Student: The target is an ESAT-6-like protein: MNIKVDLTQLGETIKVYDTAVNDIKTAFSDLDSAINTLKSTDWKSGASRQYFSTYDDSWKQNMIRQQEILEHLKSCLEYARTEYEAVYGKVNTLGQNI

The starting antibody Fv, numbered sequentially along each chain, is: VH: QVQLQQSDAELVKPGASVKISCKASGYTFVFNEMHWVKQKPEQGLEWIGYINPLNGYTKYNEKFKGKATLTADKSSSTAYMQLNSLTSEDSAVYFCKMGNGRYWGQGTTLTVSS VL: DIVMTQSQKFMSTSLGNRVSVTCKASQNIIKKLAWFQQKPGQSPKTLIYSASNRRSGVPDRFTGSGSGTDFTLTINNVQSEDLAEYFCQQDFWTPYTFGGGTKLEIK

Modelled complex:
């Protein structure tokens, strides 16, 4: 059985996953900001009204649902981080408190 | 265009609490965490924490746990930071900023006068 | 905590010159670094995000470079309005720490 838990590698993996979740959330917020900027321009037509209605009623609502999923994953990653940091702190403290 | 408008400067006595507001416009409020930053003269910047307005989740710098409480009101697109048990060490300028770091509020000066 | 170090607290230069402000992270932060400009009495202004991406409206004489642990903000053709303090911040892992700042003086 080769079950070796490398606490350093586990910590790095959690950080990489947390960063990836944050990057996805940032992409959603950047798209939303760009759409809101476009809404403030003089592009006002039947086509533009339908495009913004489709965004508000469909795409934005889908992005909100995706954000809820990403927030759940992020909460799991924060829990894992908390457990990792508690274990790492106990190991270091025992090494010092002899 | 994104704007973060913070509440006015506060002058308070030690031991009091204050609540600083940050009203967001120009983006969908629930898509971005709201972060809070402390700046004391000559001491630079410290990250306090963030709130996710979608679900109310908060993360704090350990240094500010118990000192700061972050909340958000989705209906008004406004984030709040309450600072408790104020001392002269809490005198600073406090900023809100969007989580991606691209936009900052104008700052709220807090003076705790003993 | 990830420590962000800006080793030079003060830099002095002349109009038209190039200056480089450095920022070093205590561990690999990939490219999760931002640069801010703060003029006296004002809030910080974002110049660069993700190490090298210039924020809209920021002059192209500002460039960011680096990855991993060593990052640089380069200001080409320094102008008088560039008199400010410059900070880095990592947004890789909480707490999202700042560098100590570098004050740029124009002589």
């Amino acid at each position: 059985m080769n079950i070796k838990v490398d606490l350093t590698q586990l910590g790095e993996t959690i950080k990489v996953y947390d960063t990836a979740v944050n990057d996805i959330k940032t992409a959603f917020s950047d798209l939303d900001s760009a759409i809101n900027t476009l809404k403030s321009t003089d592009w006002k037509s039947g086509a533009s009204r339908q495009y913004f209605s489709t965004y508000d009623d469909s795409w934005k609502q889908n992005m909100i649902r995706q954000q809820e999923i990403l927030e759940h994953l992020k909460s799991c990653l924060e829990y894992a981080r908390t457990e990792y940091e508690a274990v790492y702190g106990k190991v270091n403290t025992l090494g010092q408190n002899i | 265009q994104v704007q973060l408008q913070q509440s006015d400067a506060e002058l308070v006595k030690p031991g009091a609490s204050v609540k600083i507001s940050c009203k967001a416009s120009g983006y969908t409020f629930v898509f971005n965490e709201m972060h809070w930053v402390k700046q004391k003269p000559e001491q630079g910047l410290e990250w306090i924490g963030y709130i996710n307005p979608l679900n109310g989740y908060t993360k704090y710098n350990e240094k500010f746990k118990g000192k700061a409480t972050l909340t958000a009101d989705k209906s008004s697109s406004t984030a709040y930071m309450q600072l408790n048990s104020l001392t002269s060490e809490d005198s600073a300028v406090y900023f809100c900023k969007m989580g991606n770091g691209r936009y900052w509020g104008q700052g709220t000066t807090l003076t705790v006068s003993s | 905590d990830i420590v962000m170090t800006q080793s030079q607290k003060f830099m002095s230069t002349s109009l038209g010159n190039r200056v480089s402000v450095t920022c070093k992270a205590s561990q690999n932060i990939i490219k999760k670094l931002a640069w801010f400009q703060q003029k006296p009495g004002q809030s910080p202004k974002t110049l660069i995000y993700s190490a090298s991406n210039r924020r809209s409206g920021v002059p192209d004489r500002f460039t960011g470079s680096g990855s991993g642990t060593d990052f640089t903000l380069t200001i080409n053709n320094v102008q008088s309005e560039d008199l400010a303090e410059y900070f880095c911040q990592q947004d890789f892992w909480t707490p999202y720490t700042f560098g100590g700042g570098t004050k740029l003086e124009i002589k």

All structures and binding changes here are computational predictions, not observations.

Suppose I introduce heavy-chain F31Q and N55Y. What happens to binding?

Tutor: Predicted binding falls sharply. Heavy-chain Phe31 starts out against target Ser29, Asp32, Lys60, Met63, Ile64 and Gln67, while heavy-chain Asn55 only grazes target Glu71. The mutant cannot be placed reliably on the target. Losing hydrophobic packing at position 31 is a plausible cause, but either mutation could contribute.

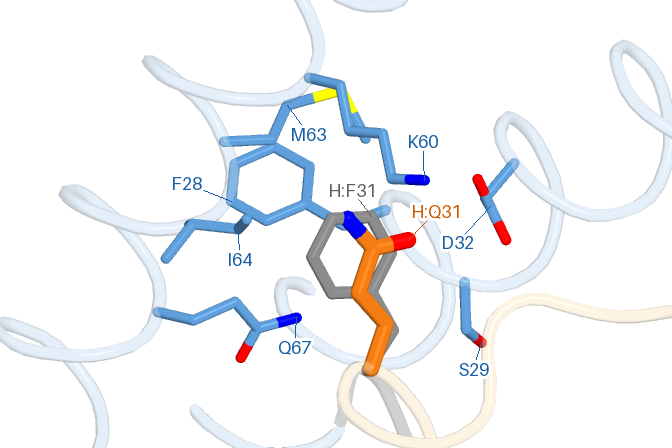
Heavy-chain F31Q is overlaid on the earlier pose near target Phe28, Met63 and Ile64, with the old side chain gray, the new one orange and target residues blue. Here and below, any dashes link polar atoms that lie close in one sampled model; some don't hold up in repeat predictions, and the text doesn't count them.

Student: Should I prioritize heavy-chain Y57N when choosing which binders to make?

Tutor: Yes, predicted binding rises, and this design becomes the current lead. Tyr57 only brushes target Glu78, and asparagine makes no lasting contact. The large ring seems dispensable, though the contacts don't explain the gain.

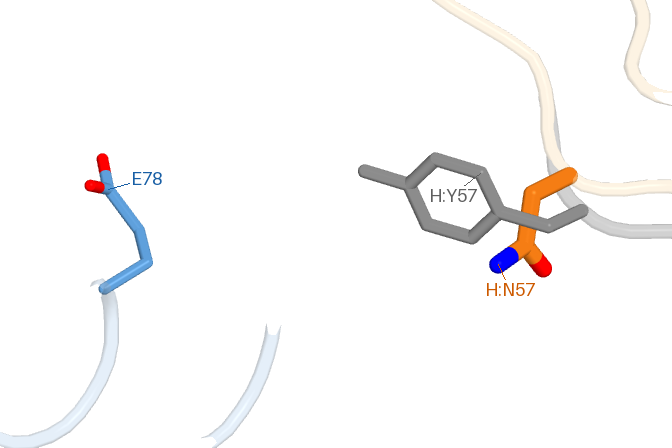
Heavy-chain Y57N is shown with target Glu78.

Student: Light-chain F92Y would impair recognition of the target. True?

Tutor: Not true; modelled recognition stays about steady, so the current lead keeps Phe92. Its ring rests against target Lys15 and Thr19, while tyrosine retains only Lys15. The added hydroxyl brings no evident benefit.

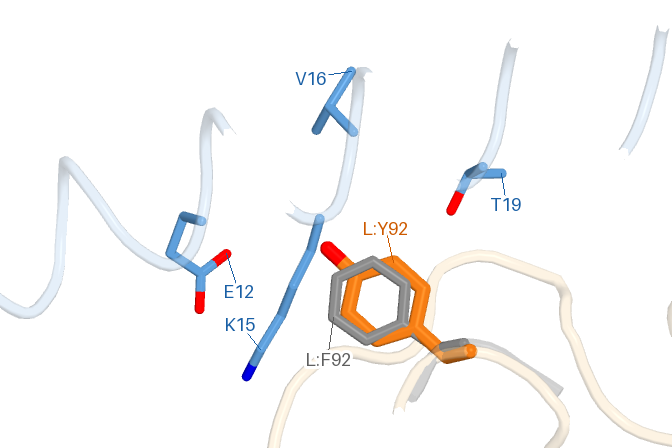
Light-chain F92Y is shown with target Lys15, Val16 and Thr19.

Student: What happens if I introduce light-chain K32N?

Tutor: Binding is predicted to decrease, so lysine stays. It lies against target Thr19 and forms a salt bridge with Asp23. The shorter, neutral asparagine touches target Lys15 instead. Nearby contacts shift, and light-chain Asp91 gains a backbone hydrogen bond to that same lysine, but this apparently cannot replace the charge pair.

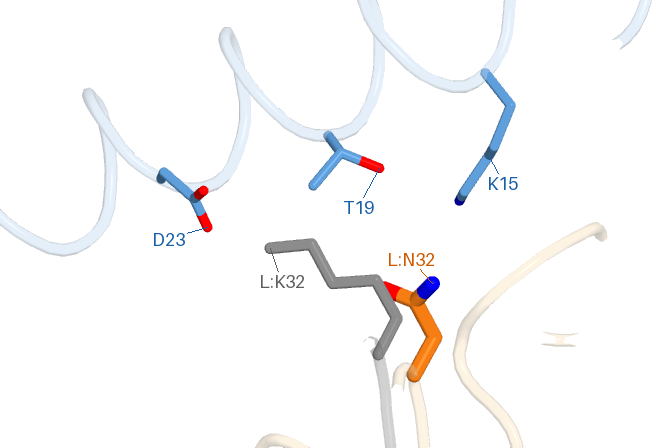
Light-chain K32N appears with target Lys15, Thr19 and Asp23.

Student: Is a design with heavy-chain G26S and F31R worth prioritizing?

Tutor: No, predicted binding drops steeply. In the current lead, heavy-chain Gly26 skims target Ser33 and Asn36, and heavy-chain Phe31 nestles against target Phe28, Ser29, Asp32, Met63 and Ile64. No dependable binding arrangement emerges for the mutant. Charged arginine probably suits that partly hydrophobic patch poorly, although replacing the flexible glycine may also matter.

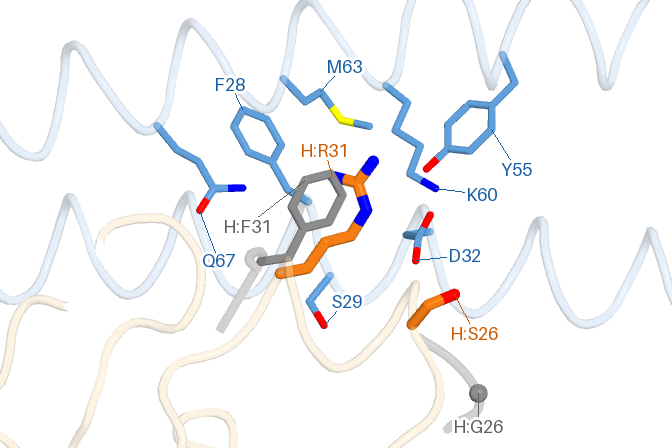
Heavy-chain F31R and G26S are overlaid on the earlier pose, with target Phe28, Asp32 and Met63.

Student: Is it true that heavy-chain F31L with G99H would impair recognition?

Tutor: No, recognition is predicted to improve, and both mutations join the current lead. Leucine keeps the packing against target Phe28, Ser29 and Asp32, gives up Met63 and Ile64, and adds a backbone hydrogen bond to Gln67. Histidine reaches target Asn22, where glycine had no stable contact. Heavy-chain Asn100 also gains a hydrogen bond to target Thr26. The benefit could come from leucine's fit, histidine's reach or both.

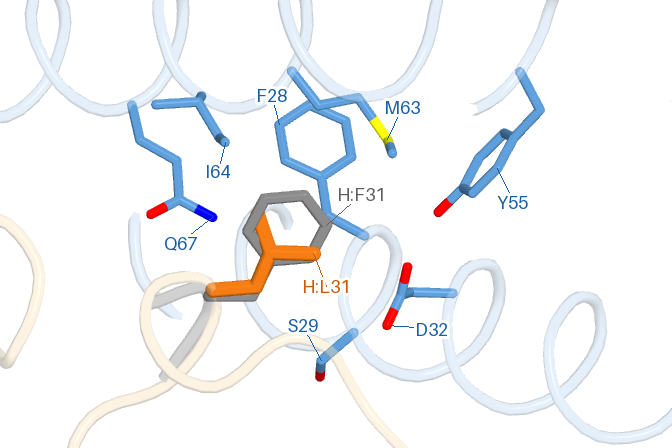
Heavy-chain F31L is shown with target Phe28, Ser29, Asp32 and Gln67.

Student: Suppose I introduce light-chain K32R. How does binding respond?

Tutor: Predicted binding stays put, and so does the current lead. Like lysine, arginine touches target Thr19 and pairs with Asp23. Together with the asparagine result, this suggests that a long, positive side chain is what counts here.

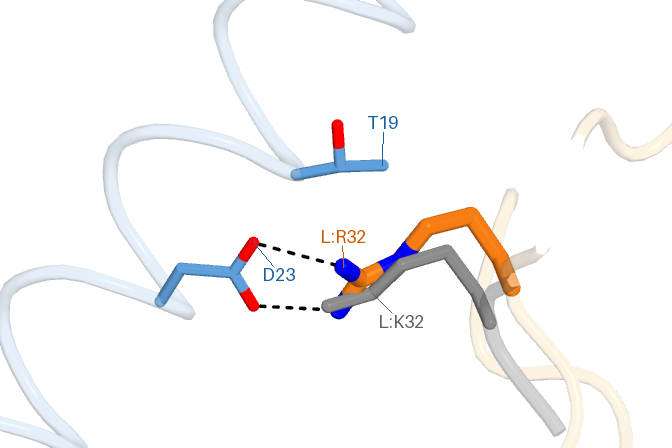
Light-chain K32R appears with target Thr19 and Asp23.

Student: Should I prioritize light-chain W93Y?

Tutor: No, deprioritize it; computed binding falls. Tryptophan spans target Lys15 and Asp18, while tyrosine covers only Lys15. Light-chain Tyr96 gains hydrogen bonds to target Asp18 and Asn22, but the broader surface of tryptophan's double ring appears to be worth more.

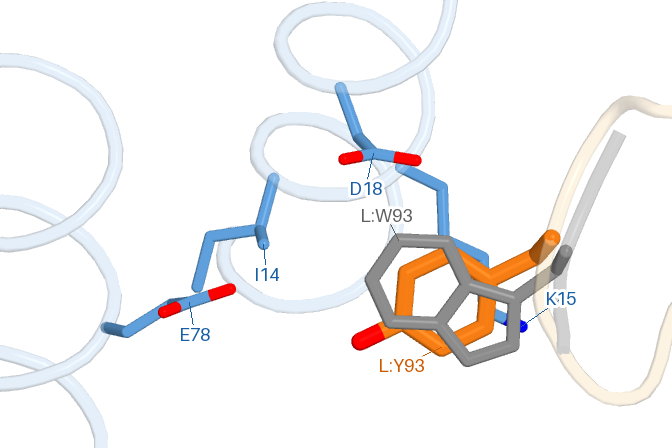
Light-chain W93Y is shown with target Ile14, Lys15 and Asp18.

Student: Heavy-chain N55M would impair recognition. True?

Tutor: Not true; predicted recognition holds about level, and the current lead keeps Asn55. Methionine settles against target Glu71, which asparagine hardly reaches. A nonpolar contact with a charged residue may simply be worth little.

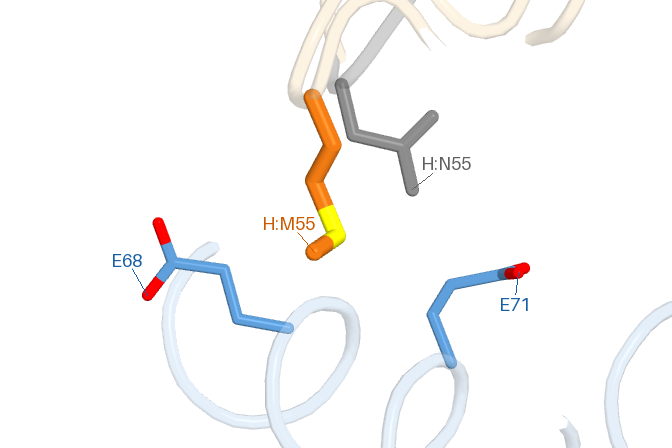
Heavy-chain N55M appears with target Glu68 and Glu71.

Student: What happens to binding with heavy-chain L31D?

Tutor: It decreases greatly in the prediction. Leucine sits against target Phe28, Ser29 and Asp32, whereas the aspartate design has no trustworthy placement. This mutation comes alone, so the loss traces to position 31. A negative charge is probably unwelcome beside the target's hydrophobic Phe28 and acidic Asp32.

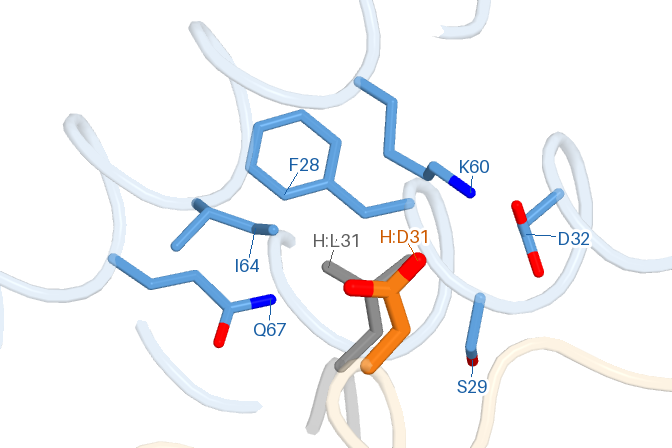
Heavy-chain L31D is overlaid on the earlier pose near target Phe28, Ser29 and Asp32.

Student: Does heavy-chain L31Q with light-chain D91E deserve priority?

Tutor: No, expected binding falls a long way. Glutamine puts a polar amide in place of the leucine that meets target Phe28, and glutamate lengthens a side chain that only grazed target Thr19. The new contacts are too uncertain to describe. The result fits a need for hydrophobicity at heavy-chain position 31, though D91E may share the blame.

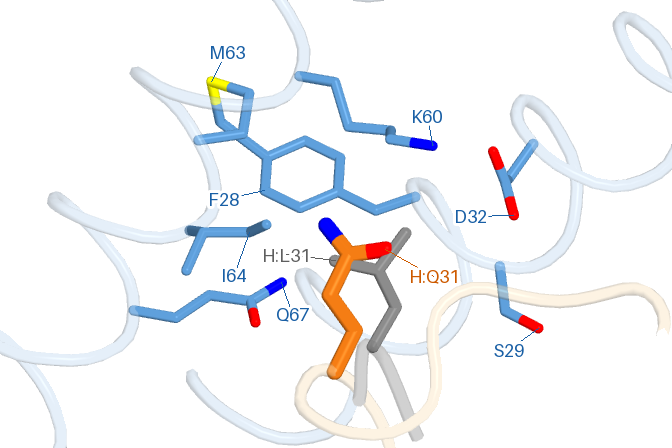
Heavy-chain L31Q is shown with target Phe28, Asp32 and Ile64.

Student: Would heavy-chain Y27H impair recognition?

Tutor: Yes, modelled recognition is impaired, so Tyr27 stays. Tyrosine leans on target Ser33, while the smaller histidine merely brushes Asn36. Heavy-chain Gly26 loses its backbone hydrogen bond to target Asn36, and heavy-chain Leu54 leaves target Ile64. New polar contacts with target Glu71 and Glu78 apparently don't compensate, so tyrosine may help seat its loop.

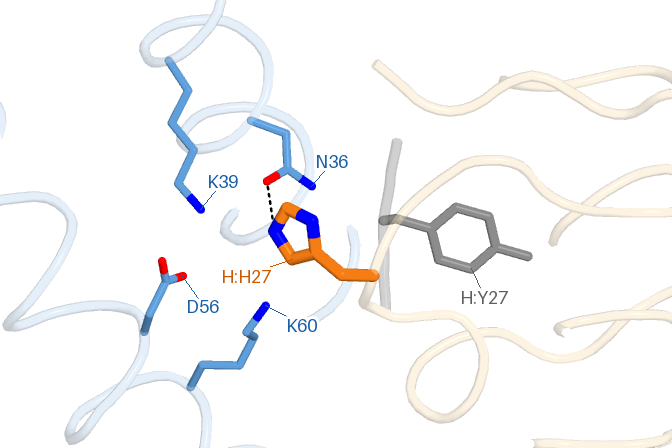
Heavy-chain Y27H appears near target Asn36 and Lys39, with the old binder overlaid on the new pose.

Student: Say I introduce heavy-chain L31I and H99G. What happens?

Tutor: Predicted binding decreases, and neither is kept. Isoleucine contacts target Phe28, Asp32 and Ile64, but lacks leucine's Ser29 contact and backbone hydrogen bond to Gln67. Returning to glycine gives up histidine's packing against target Asn22. Isoleucine's different branching, the missing histidine or both could be responsible.

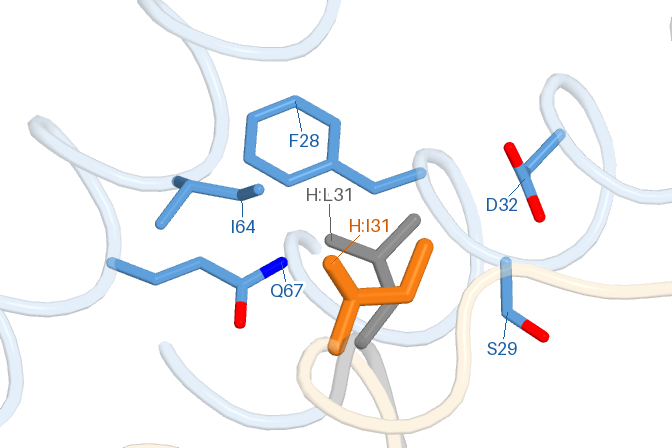
Heavy-chain L31I is shown with target Phe28, Asp32, Ile64 and Gln67.

Student: Should I prioritize heavy-chain E33D with L54K?

Tutor: Yes, computed binding rises, making this design the current lead. The shorter aspartate keeps glutamate's salt bridge to target Lys25 but no longer sits close to the target's negative Glu71. Leucine lay against target Ile64 and Glu68; lysine keeps the Glu68 contact, hydrogen-bonds to Gln67 and forms a salt bridge with Glu71, though it approaches the target's positive Lys25. Better overall charge matching is the likely reason, but neither mutation can be credited alone.

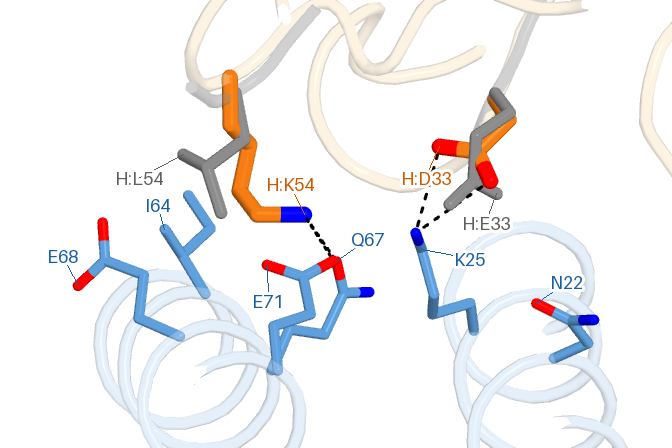
Heavy-chain L54K and E33D appear with target Lys25, Gln67, Glu68 and Glu71.

Student: On this current lead, light-chain F92Y would impair recognition. True?

Tutor: Not true; predicted recognition is again about the same, and Phe92 remains. This time both rings lie against target Lys15 and Thr19, suggesting that either aromatic side chain serves.

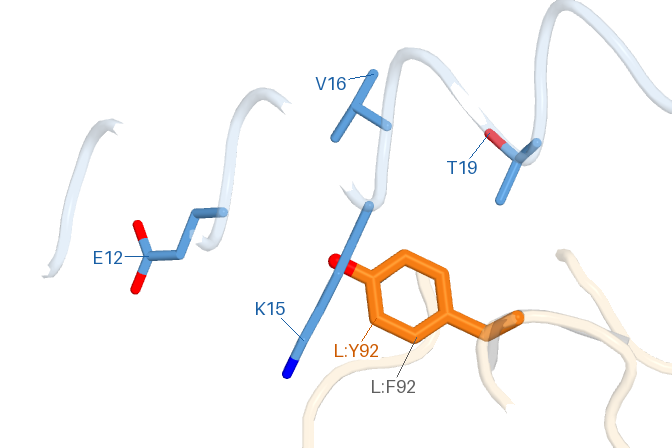
Light-chain F92Y is shown with target Glu12, Lys15 and Thr19.

Student: What happens if I combine heavy-chain Y27E with light-chain W93A?

Tutor: Modelled binding decreases sharply. Glutamate trades tyrosine's packing against target Ser33 for glancing contacts with Ser29, Asp32, Ser33 and Asn36. Alanine loses tryptophan's hold on target Lys15 and Asp18. Replacing either ring alone was also unfavorable, with different substitutes, so both losses plausibly contribute.

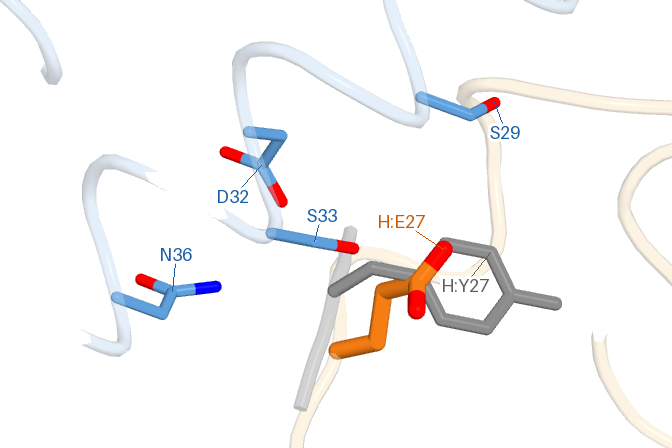
Heavy-chain Y27E appears with target Ser29, Asp32, Ser33 and Asn36.

Student: Should heavy-chain K54N with light-chain F92N be a priority?

Tutor: No, predicted binding falls far below the current lead's. Heavy-chain Asn54 hydrogen-bonds to target Glu68 but loses lysine's bonds to Gln67 and Glu71. Light-chain Asn92 only skims target Asp18 and Thr19, where phenylalanine covered Lys15 and Thr19. Losing a salt bridge and an aromatic surface probably explains it, though their shares can't be separated.

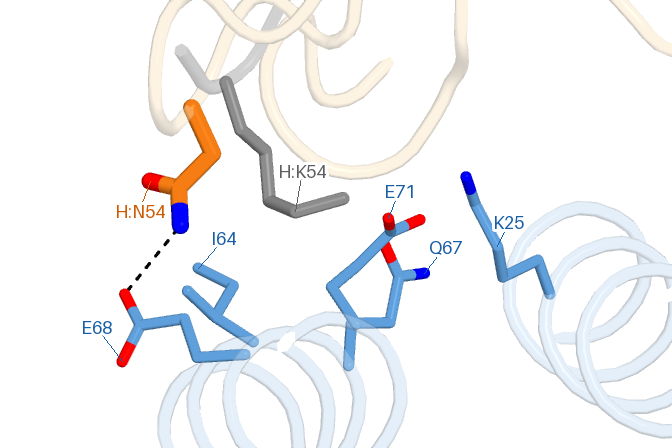
Heavy-chain K54N is shown with target Gln67, Glu68 and Glu71.

Student: Which design comes out best overall?

Tutor: The one carrying heavy-chain F31L, E33D, L54K, Y57N and G99H, with the light chain unchanged. It is predicted to bind far better than the starting design, and its interface is modelled with confidence. Its sequence is: VH: QVQLQQSDAELVKPGASVKISCKASGYTFVLNDMHWVKQKPEQGLEWIGYINPKNGNTKYNEKFKGKATLTADKSSSTAYMQLNSLTSEDSAVYFCKMHNGRYWGQGTTLTVSS VL: DIVMTQSQKFMSTSLGNRVSVTCKASQNIIKKLAWFQQKPGQSPKTLIYSASNRRSGVPDRFTGSGSGTDFTLTINNVQSEDLAEYFCQQDFWTPYTFGGGTKLEIK

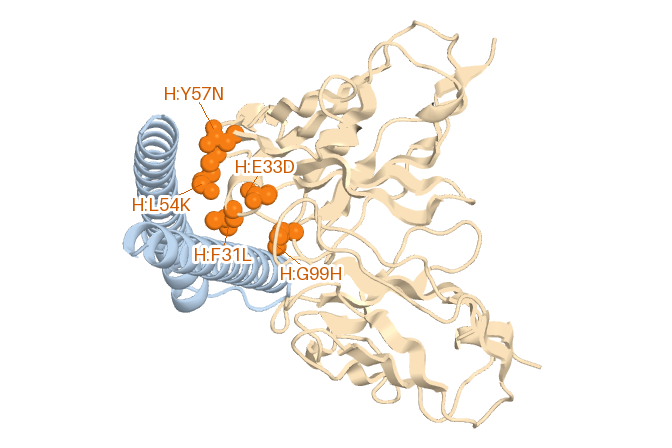
The whole final complex shows the target in pale blue and the binder in pale orange, with side chains that differ from the start as orange spheres.

Student: What does this target want from a binder?

Tutor: The predictions favor hydrophobic and aromatic packing against its helices, together with matched charges. Heavy-chain position 31 appears to need a hydrophobic side chain beside target Phe28, such as leucine or phenylalanine. Tyrosine is favored at heavy-chain 27, against target Ser33. Around target Lys15, the preference is for tryptophan at light-chain 93 and phenylalanine or tyrosine at 92.

For charge, they favor lysine or arginine at light-chain 32, facing target Asp23. Heavy-chain Asp33 and Lys54, facing target Lys25 and Glu71 respectively, are supported as a pair, as are heavy-chain Leu31 and His99. Heavy-chain Thr28 hydrogen-bonds to target Asp32 and Lys60, and heavy-chain Arg102 pairs with target Asp30, though no mutation tests their importance.

Above all, the predictions argue against polar or charged residues at heavy-chain 31. They also disfavor shrinking the rings at heavy-chain 27 and light-chain 93, or removing the positive partners of the target's acidic residues. An added contact alone, as with methionine at heavy-chain 55, need not improve predicted binding.